Engineer: The target is an acyl carrier protein from an unclassified Streptomyces: MWDEQFDILLRKQLSFLSPDEPITGDMKMRDYGLDSLGVIELLAGLEAAYDVRFRDEALSLEIFETPDVLWNSLQRLR

The starting nanobody is: QWQLVESGGGLVQAGGSLRLSCTASGFTFRFDVMGWYRQTAGNEREWVAAISTAGRTAYADSVKGRFTISRDNAKNTVYLQMNSLKPEDTAVYYCAAYLFRSDEGNRIRYYWGQGTPVTVSS

Modelled complex:
Amino acid sequence: MWDEQFDILLRKQLSFLSPDEPITGDMKMRDYGLDSLGVIELLAGLEAAYDVRFRDEALSLEIFETPDVLWNSLQRLR
Amino acid sequence: QWQLVESGGGLVQAGGSLRLSCTASGFTFRFDVMGWYRQTAGNEREWVAAISTAGRTAYADSVKGRFTISRDNAKNTVYLQMNSLKPEDTAVYYCAAYLFRSDEGNRIRYYWGQGTPVTVSS
Repeated sequence: MWDEQFDILLRKQLSFLSPDEPITGDMKMRDYGLDSLGVIELLAGLEAAYDVRFRDEALSLEIFETPDVLWNSLQRLR
Repeated sequence: QWQLVESGGGLVQAGGSLRLSCTASGFTFRFDVMGWYRQTAGNEREWVAAISTAGRTAYADSVKGRFTISRDNAKNTVYLQMNSLKPEDTAVYYCAAYLFRSDEGNRIRYYWGQGTPVTVSS
């Protein structure tokens, strides 16, 4: 389960998600509006908020497939 | 070989404007996203703005309403119009470019320029 800050950052990029809809861990984020710009903006937000840097191995489209994958990838960098 | 070359930095008084540009040369492709970071002495680089090939833009809260990002896809060039500059905007500004490669294991490849210094005096 991720924290509120992660939820806020994600919701900014999931433009097709209704305001009342919860983010679920297995959502395919690209199906809910995450695009290439959204990936970069989300990456920047996570790096700033959690004081981490994504390097080559951690920086792939696969980590942006679902919220669970992204959260787990982020925890491995902390 | 490839390079990202920033230009347009300099010294300006608070309230002034500068226009940065960054040209990508030596690449055989266009980047999916181009953008800008900035760095002050002793701190990590801070994201400033980004723009997609389709022209969608995003900005850090600290620059929203003052900075405008644009790009010329034919010239592989990105621009940052910086208005209403504040002393807090003093930094080295770095061009950044990203390529999403599904055929290379879904890697996000990224490139940085060498930076262009901006000084905003009070």

Analyst: The structures and the effect of every mutation are inferred from a model's predictions, not measured.

Engineer: Numbering sequentially along each chain, what does N106S do in the binder's CDR3?

Analyst: It ranks about the same, so the starting sequence remains the working design. Serine adds a backbone hydrogen bond to target Ser60 and shifts its packing from target Leu61 to Glu62. Both residues make a backbone-to-backbone hydrogen bond with Leu61, which may be why the exchange matters little.

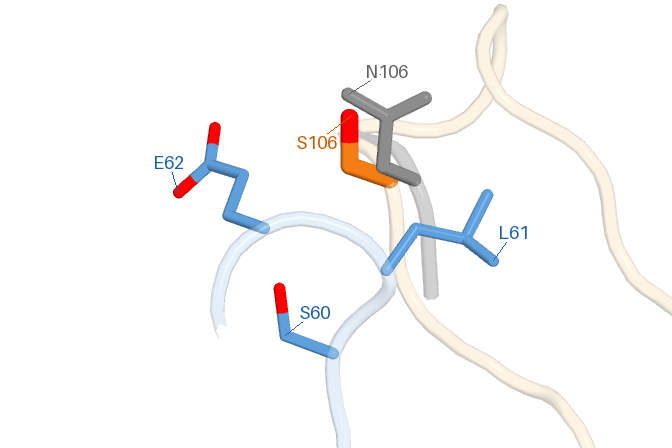
N106S beside target Ser60, Leu61 and Glu62, with the old side chain gray, the new one orange and target residues blue. Dashes in these pictures mark polar contacts in a single prediction; the discussion ignores those that don't recur across predictions.

Engineer: What about S102Y, in the same loop?

Analyst: Predicted affinity increases, and this becomes the working design. Serine had no consistent contact, whereas tyrosine reaches target Arg30 and Leu61 and hydrogen-bonds to Arg30. The larger ring probably helps by covering surface that serine cannot reach.

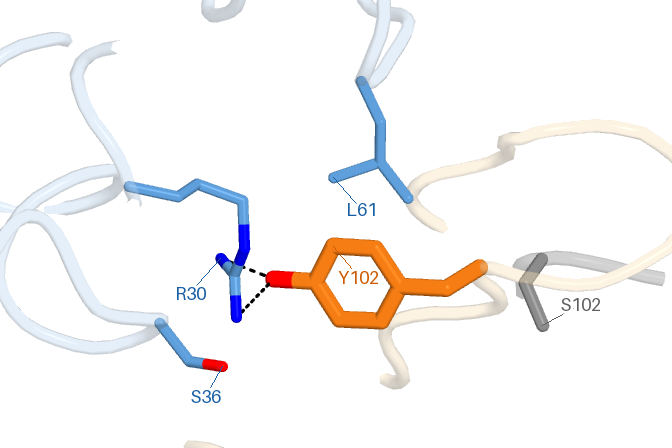
S102Y with target Arg30, Ser36 and Leu61.

Engineer: How does R56V/I108R fare?

Analyst: It ranks far lower and is dropped. In the working design, CDR2 Arg56 forms a salt bridge with target Asp35, and CDR3 Ile108 lies against target Leu59, Ser60, Leu61 and Phe64. The model cannot place this candidate reliably, so its contacts are unknown. A charge in that largely hydrophobic patch is a plausible cause, though valine also cannot form the salt bridge.

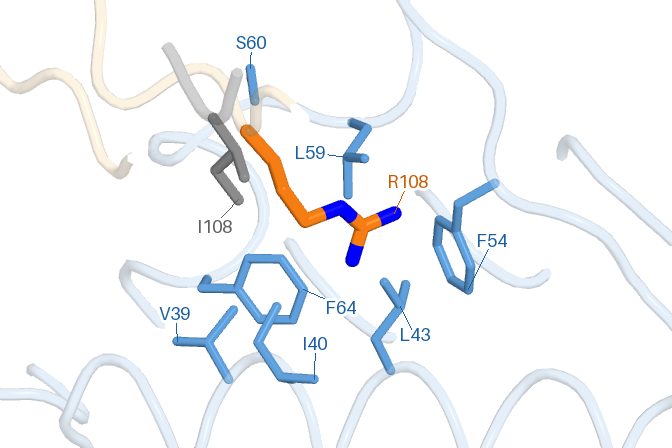
I108R laid onto the working design's pose, among target Val39, Ile40, Leu59 and Phe64.

Engineer: And A50Y/R56H/F100I/I108L?

Analyst: By the model, it is much less likely to bind, so it is set aside. CDR2 Ala50 only grazes target Leu37 and Ile40, while tyrosine presses against both and Glu41. Binder His56 loses the salt bridge, Ile100 loses target Val39, and Leu108 gains target Ile40 but gives up Ser60 and Phe64. Framework packing suffers too, between Glu44 and target Arg53 and between Trp47 and target Glu41. The tyrosine may wedge the surfaces apart, but its effect is not isolated.

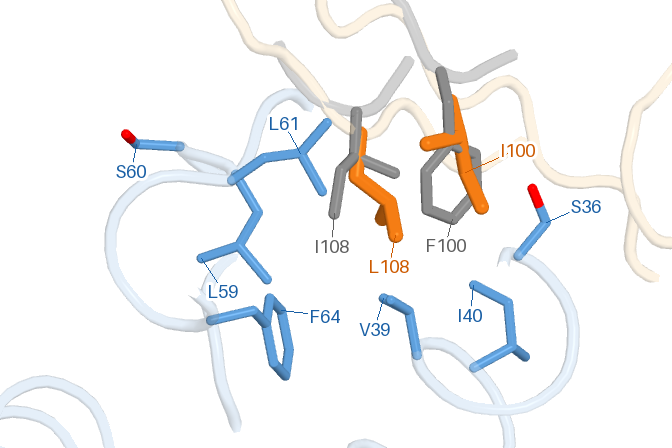
I108L and F100I with target Val39, Ile40, Leu59, Leu61 and Phe64.

Engineer: What happens with R56F/R107H?

Analyst: Predicted affinity is essentially unchanged, and the working design stays. Binder Phe56 loses the bridge to target Asp35, while His107 only brushes target residues 59 to 61. Elsewhere, framework Arg45 gains a salt bridge with target Asp56, and binder Tyr110 gains a backbone hydrogen bond with target Glu57. Either the Asp35 bridge is dispensable or these gains offset its loss.

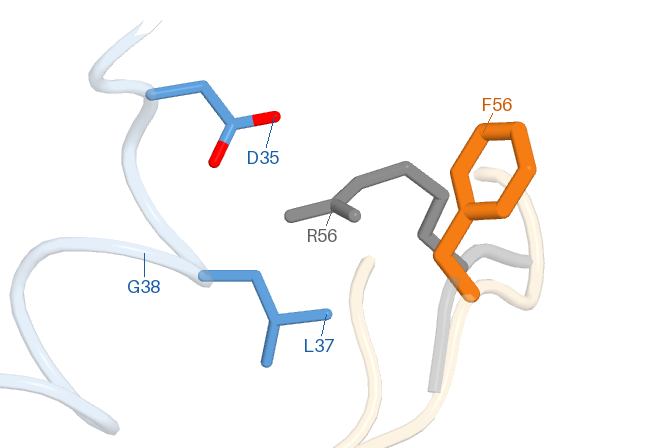
R56F near target Asp35, Leu37 and Gly38.

Engineer: Where does A50L/R56H/A58F/Y98F land?

Analyst: Far lower in the ranking, so it is discarded. No dependable arrangement emerges. In the working design, binder Ala50 and Ala58 face the target helix carrying Leu37, Ile40 and Glu41, and binder Tyr98 touches Ile40. Enlarging both alanines could crowd that helix, although the other two mutations may contribute.

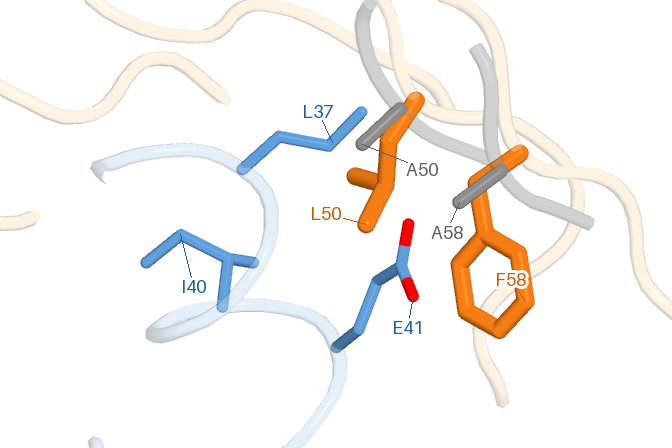
A50L and A58F facing target Leu37, Ile40 and Glu41.

Engineer: What does R107K do alone?

Analyst: The candidate is about as likely to bind, by the model, and is not adopted. Arginine and lysine both carry a positive charge, and at this CDR3 position both merely skim target Leu61.

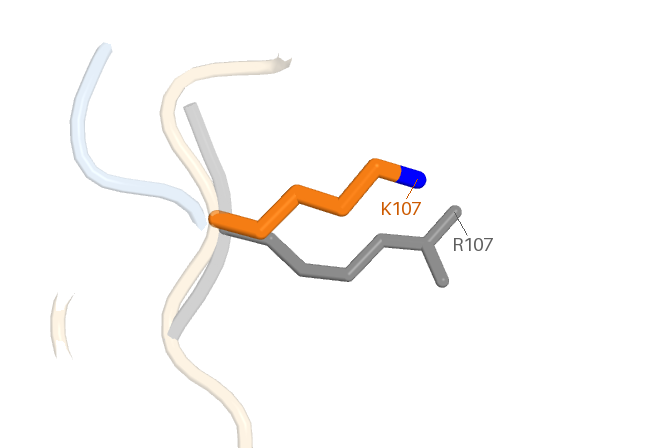
R107K, with no target residue close enough to be drawn.

Engineer: How about A50P/R56H/N106Y/I108H?

Analyst: Predicted affinity decreases sharply, and the working design stands. The binder's placement is too uncertain to give new contacts. Histidine at 108 would bring polarity to the target's Leu59, Leu61 and Phe64 patch, and proline might distort the start of CDR2. Neither can be separated from replacing the salt-bridging Arg56 or enlarging Asn106 in the binder.

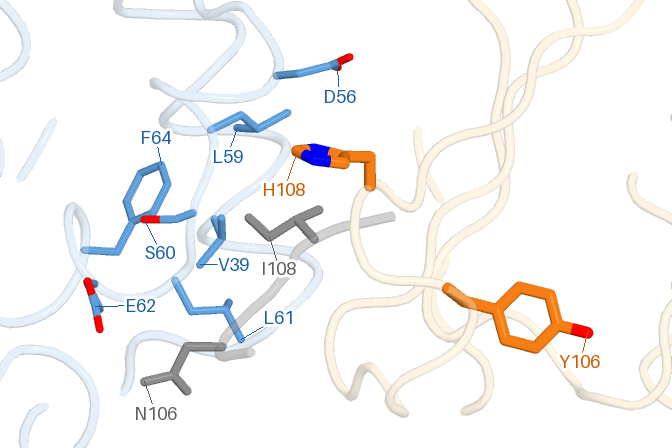
I108H and N106Y laid onto the working design's pose, near target Leu59, Leu61, Glu62 and Phe64.

Engineer: And A50S/R101G/Y102F/N106D?

Analyst: It ranks lower and is not kept. Binder positions 50 and 101 remain marginal contacts. Phe102 still rests against target Arg30 and Leu61 but lacks the hydroxyl that bonded to Arg30. Binder Asp106 keeps its backbone hydrogen bond yet loses packing against target Leu61 and Glu62. The missing hydroxyl, repulsion from Glu62 or a loop loosened by glycine could each contribute.

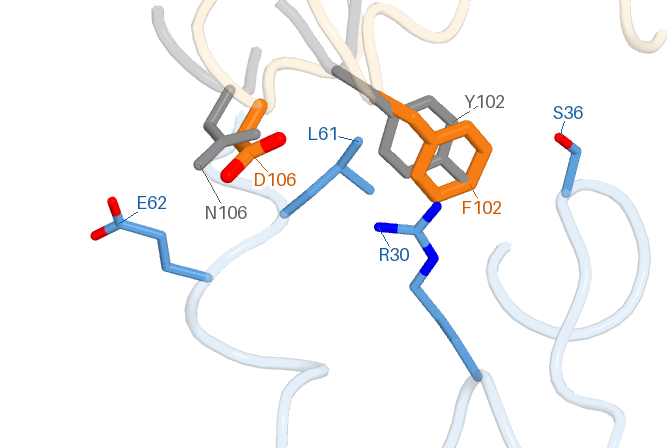
Y102F and N106D with target Arg30, Ser36, Leu61 and Glu62.

Engineer: What comes of Y110V?

Analyst: The ranking holds level, leaving the working design as it is. Tyrosine, near the end of CDR3, leans on target Leu59, which valine hardly reaches. Binder Asn106 meanwhile gains a backbone hydrogen bond to target Ser60. The ring at 110 seems dispensable.

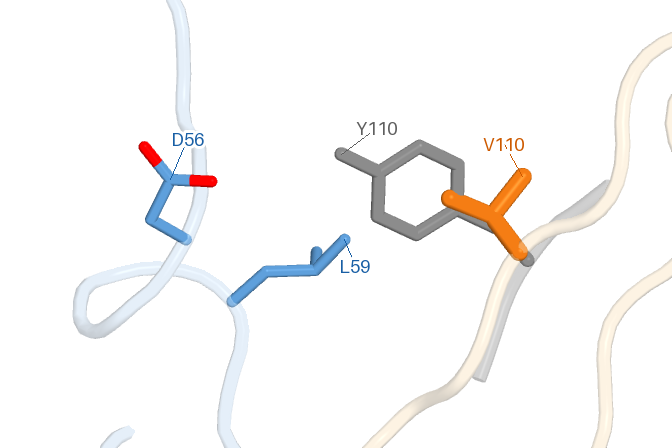
Y110V beside target Asp56 and Leu59.

Engineer: What about R56M/F100L/N106L/R107M?

Analyst: The model makes it less likely to bind, so none of these is retained. Binder Met56 cannot form the bridge to target Asp35, and Leu100 loses target Ile40. Leu106 keeps the backbone bond to target Leu61 but no longer nestles against it, while binder Met107 stays peripheral. These hydrophobic replacements apparently cannot make up for the lost contacts.

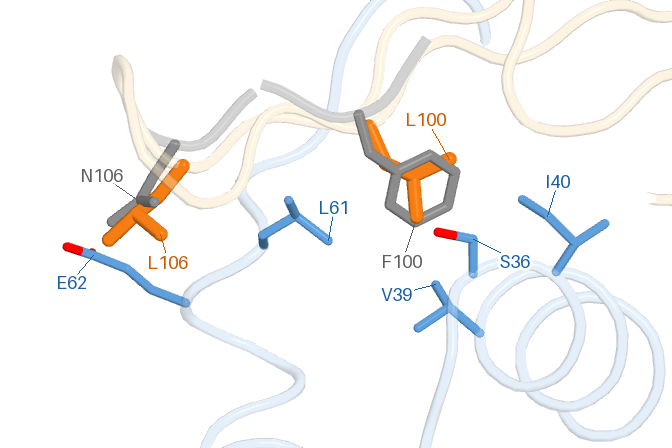
F100L and N106L with target Ser36, Val39, Ile40, Leu61 and Glu62.

Engineer: How does A50M/A58I compare?

Analyst: It ranks much lower and is rejected. Binder Met50 now contacts target Ile40, and Ile58 meets target Leu37 and Glu41 as alanine did, but framework Trp47 loses Glu41. With only these two mutations present, the result suggests that at least one position has little room for bulk.

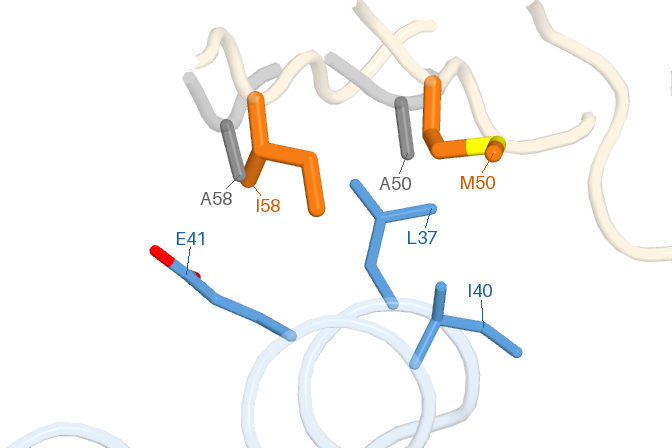
A58I and A50M against target Leu37, Ile40 and Glu41.

Engineer: And A50L/R56K/Y98G/F100L?

Analyst: There is a large decrease in predicted affinity, so the working design is unchanged. Binder Lys56 preserves the salt bridge, and Leu100 keeps phenylalanine's partners. However, Gly98 abandons target Ile40, and binder Leu50 pushes against target Leu37, Ile40 and Glu41. Binder Glu44 and Tyr110 also lose packing. A cavity at 98 and crowding at 50 are both reasonable suspects.

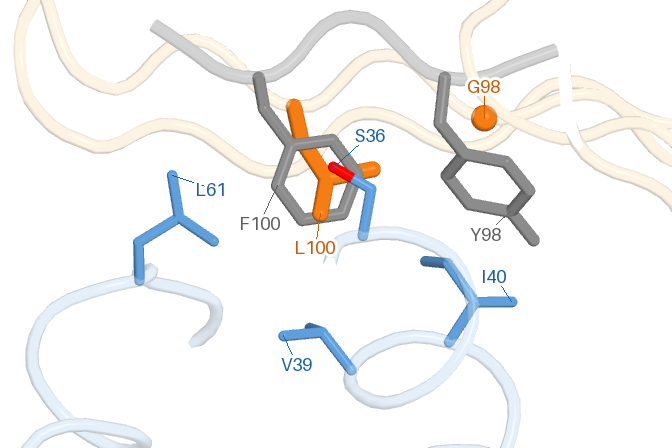
F100L and Y98G with target Ser36, Val39, Ile40 and Leu61.

Engineer: What does A54G/T57A do in CDR2?

Analyst: It ranks about level and is not carried forward. Binder position 54 has no lasting contact either way, and 57 only brushes target Leu37, so trimming them probably removes little.

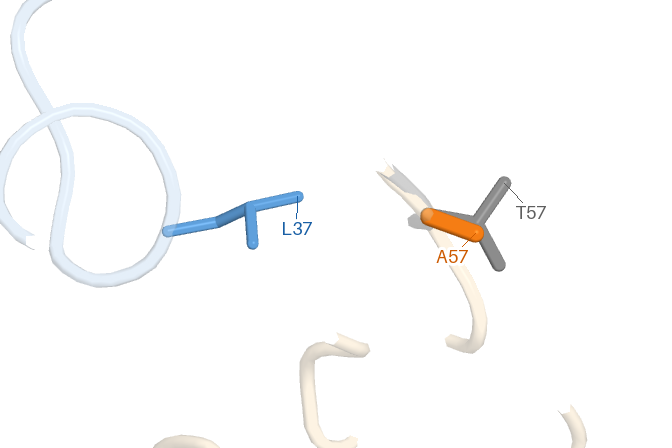
T57A near target Leu37.

Engineer: What about R107K/Y110S?

Analyst: This candidate is more likely to bind, by the model, and becomes the working design. Binder Lys107 skims target Leu61 as arginine did, and Ser110 gives up tyrosine's contact with target Leu59. The contacts do not explain the gain. R107K alone was neutral, which points to Y110S or the combination.

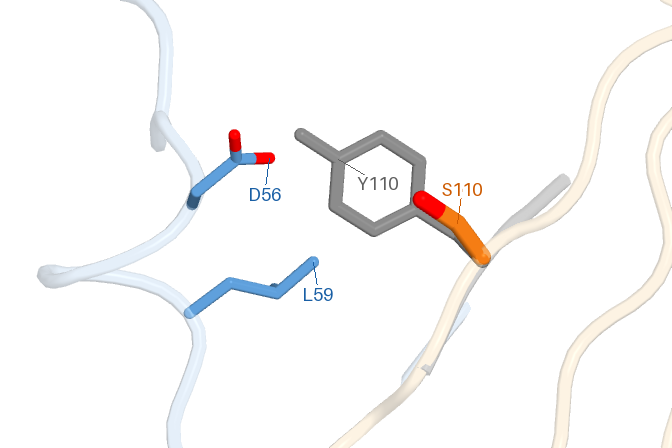
Y110S beside target Asp56 and Leu59.

Engineer: How does R56K/Y98R/F100V/Y102E do?

Analyst: Predicted affinity decreases steeply, and it is dropped. Binder Lys56 holds the salt bridge, and Arg98 still meets target Ile40, though it brings a charge to a hydrophobic partner. Val100 retains only target Leu61, losing Ser36, Val39 and Ile40. Glu102 loses target Arg30 and Leu61 despite a charge complementary to arginine, and framework Glu44 loses its bridge to target Arg53. Stripping three aromatic rings from CDR3 probably costs too much packing.

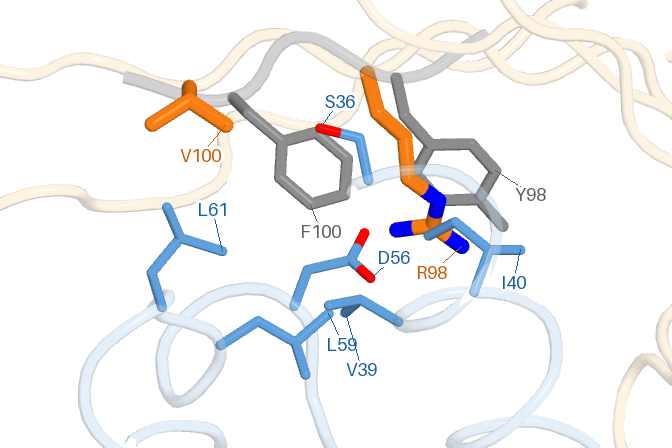
F100V and Y98R with target Ser36, Val39, Ile40, Leu59 and Leu61.

Engineer: And V33Y/R56I/N106R/I108E?

Analyst: It ranks far below the working design, which stays. The model finds no trustworthy way to seat it. CDR1 Val33 normally fits against target Ser36, Leu37 and Ile40, where tyrosine may be too large, and binder Glu108 would put a charge beside target Leu59 and Leu61. The mutations at 56 and 106 also alter contacting residues, so the cause is unresolved.

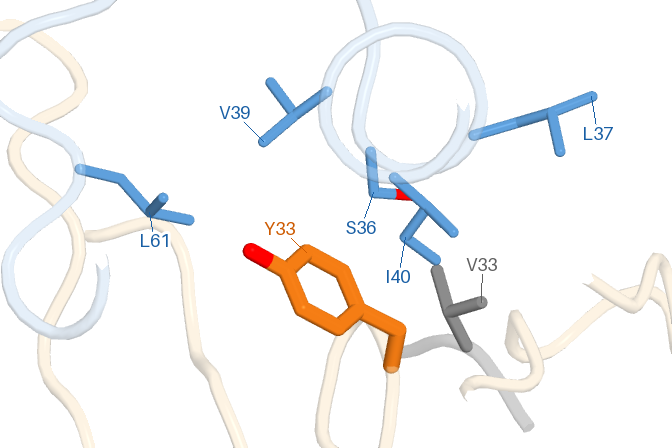
V33Y with target Ser36, Leu37, Val39, Ile40 and Leu61.

Engineer: What happens with A54G/Y98F/L99K/R109Y?

Analyst: It ranks higher and becomes the working design. Binder Tyr109 reaches target Ala58, where arginine had no stable contact. Phe98 keeps target Ile40 without a hydroxyl, and binder Gly54 and Lys99 have no regular partners. Binder Lys107 now rests on target Leu59, and Ser110 hydrogen-bonds to the backbone of target Glu57, although binder Asn106 loses some packing. A closer fit of CDR3 along the target's strand may explain the gain, but no single mutation can take the credit.

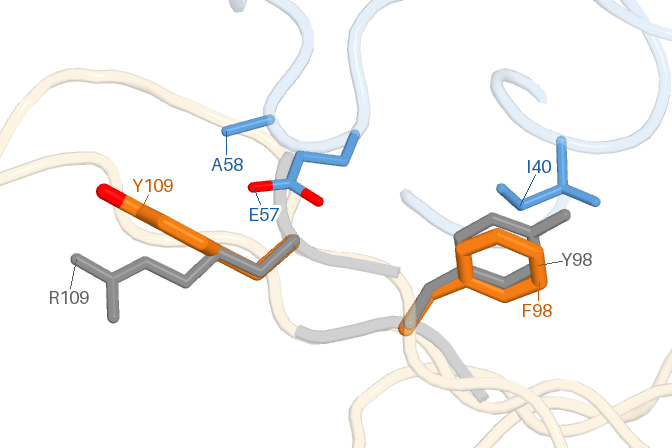
Y98F and R109Y with target Ile40, Glu57 and Ala58.

Engineer: And T57A/S110A?

Analyst: Predicted affinity stays about the same, so the working design is retained. Binder position 57 still just grazes target Leu37. Ala110 loses the hydrogen bonds to target Glu57, and binder Ile108 loses target Phe64, suggesting that those contacts are not essential.

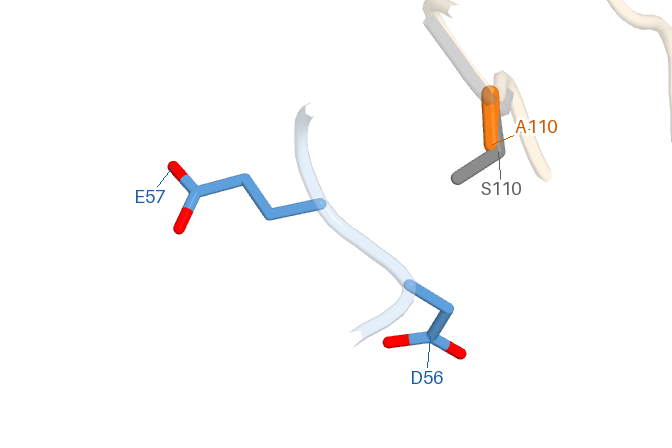
S110A near target Asp56 and Glu57.

Engineer: Which design is best overall?

Analyst: The working design carrying A54G/Y98F/L99K/S102Y/R107K/R109Y/Y110S. It ranks far above the start, and its interface is predicted with confidence: QWQLVESGGGLVQAGGSLRLSCTASGFTFRFDVMGWYRQTAGNEREWVAAISTGGRTAYADSVKGRFTISRDNAKNTVYLQMNSLKPEDTAVYYCAAFKFRYDEGNKIYSYWGQGTPVTVSS

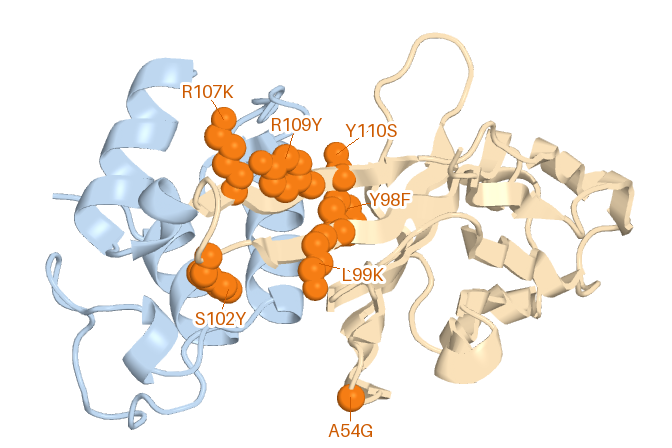
The whole final complex, with the target pale blue, the binder pale orange and side chains that differ from the start as orange spheres.

Engineer: What does this target want from a binder?

Analyst: The predictions favor a hydrophobic center. Binder Val33, Phe98 and Phe100 gather around target Ile40, and Ile108 covers target Leu59, Leu61 and Phe64. Aromatic rings appear to suit 98 and 100, though these were never mutated alone. Tyrosine at 102, reaching target Arg30 and Leu61, is the one gain traced to a single mutation.

They also favor CDR3 running along the target's strand, with backbone hydrogen bonds from binder 106 and 108, and possibly help from tyrosine at 109 and a small residue at 110. Around this center, framework Trp47 meets target Glu41 and Ala44, and framework Glu44 pairs with target Arg53 and Arg55. Binder Arg56 pairs with target Asp35, though one candidate loses that bridge at no net predicted cost.

The predictions argue against bulk at binder Ala50 and Ala58, charged or polar residues at 108, and smaller, nonaromatic side chains at 98 or 100. Each of those warnings rests on candidates with several mutations at once.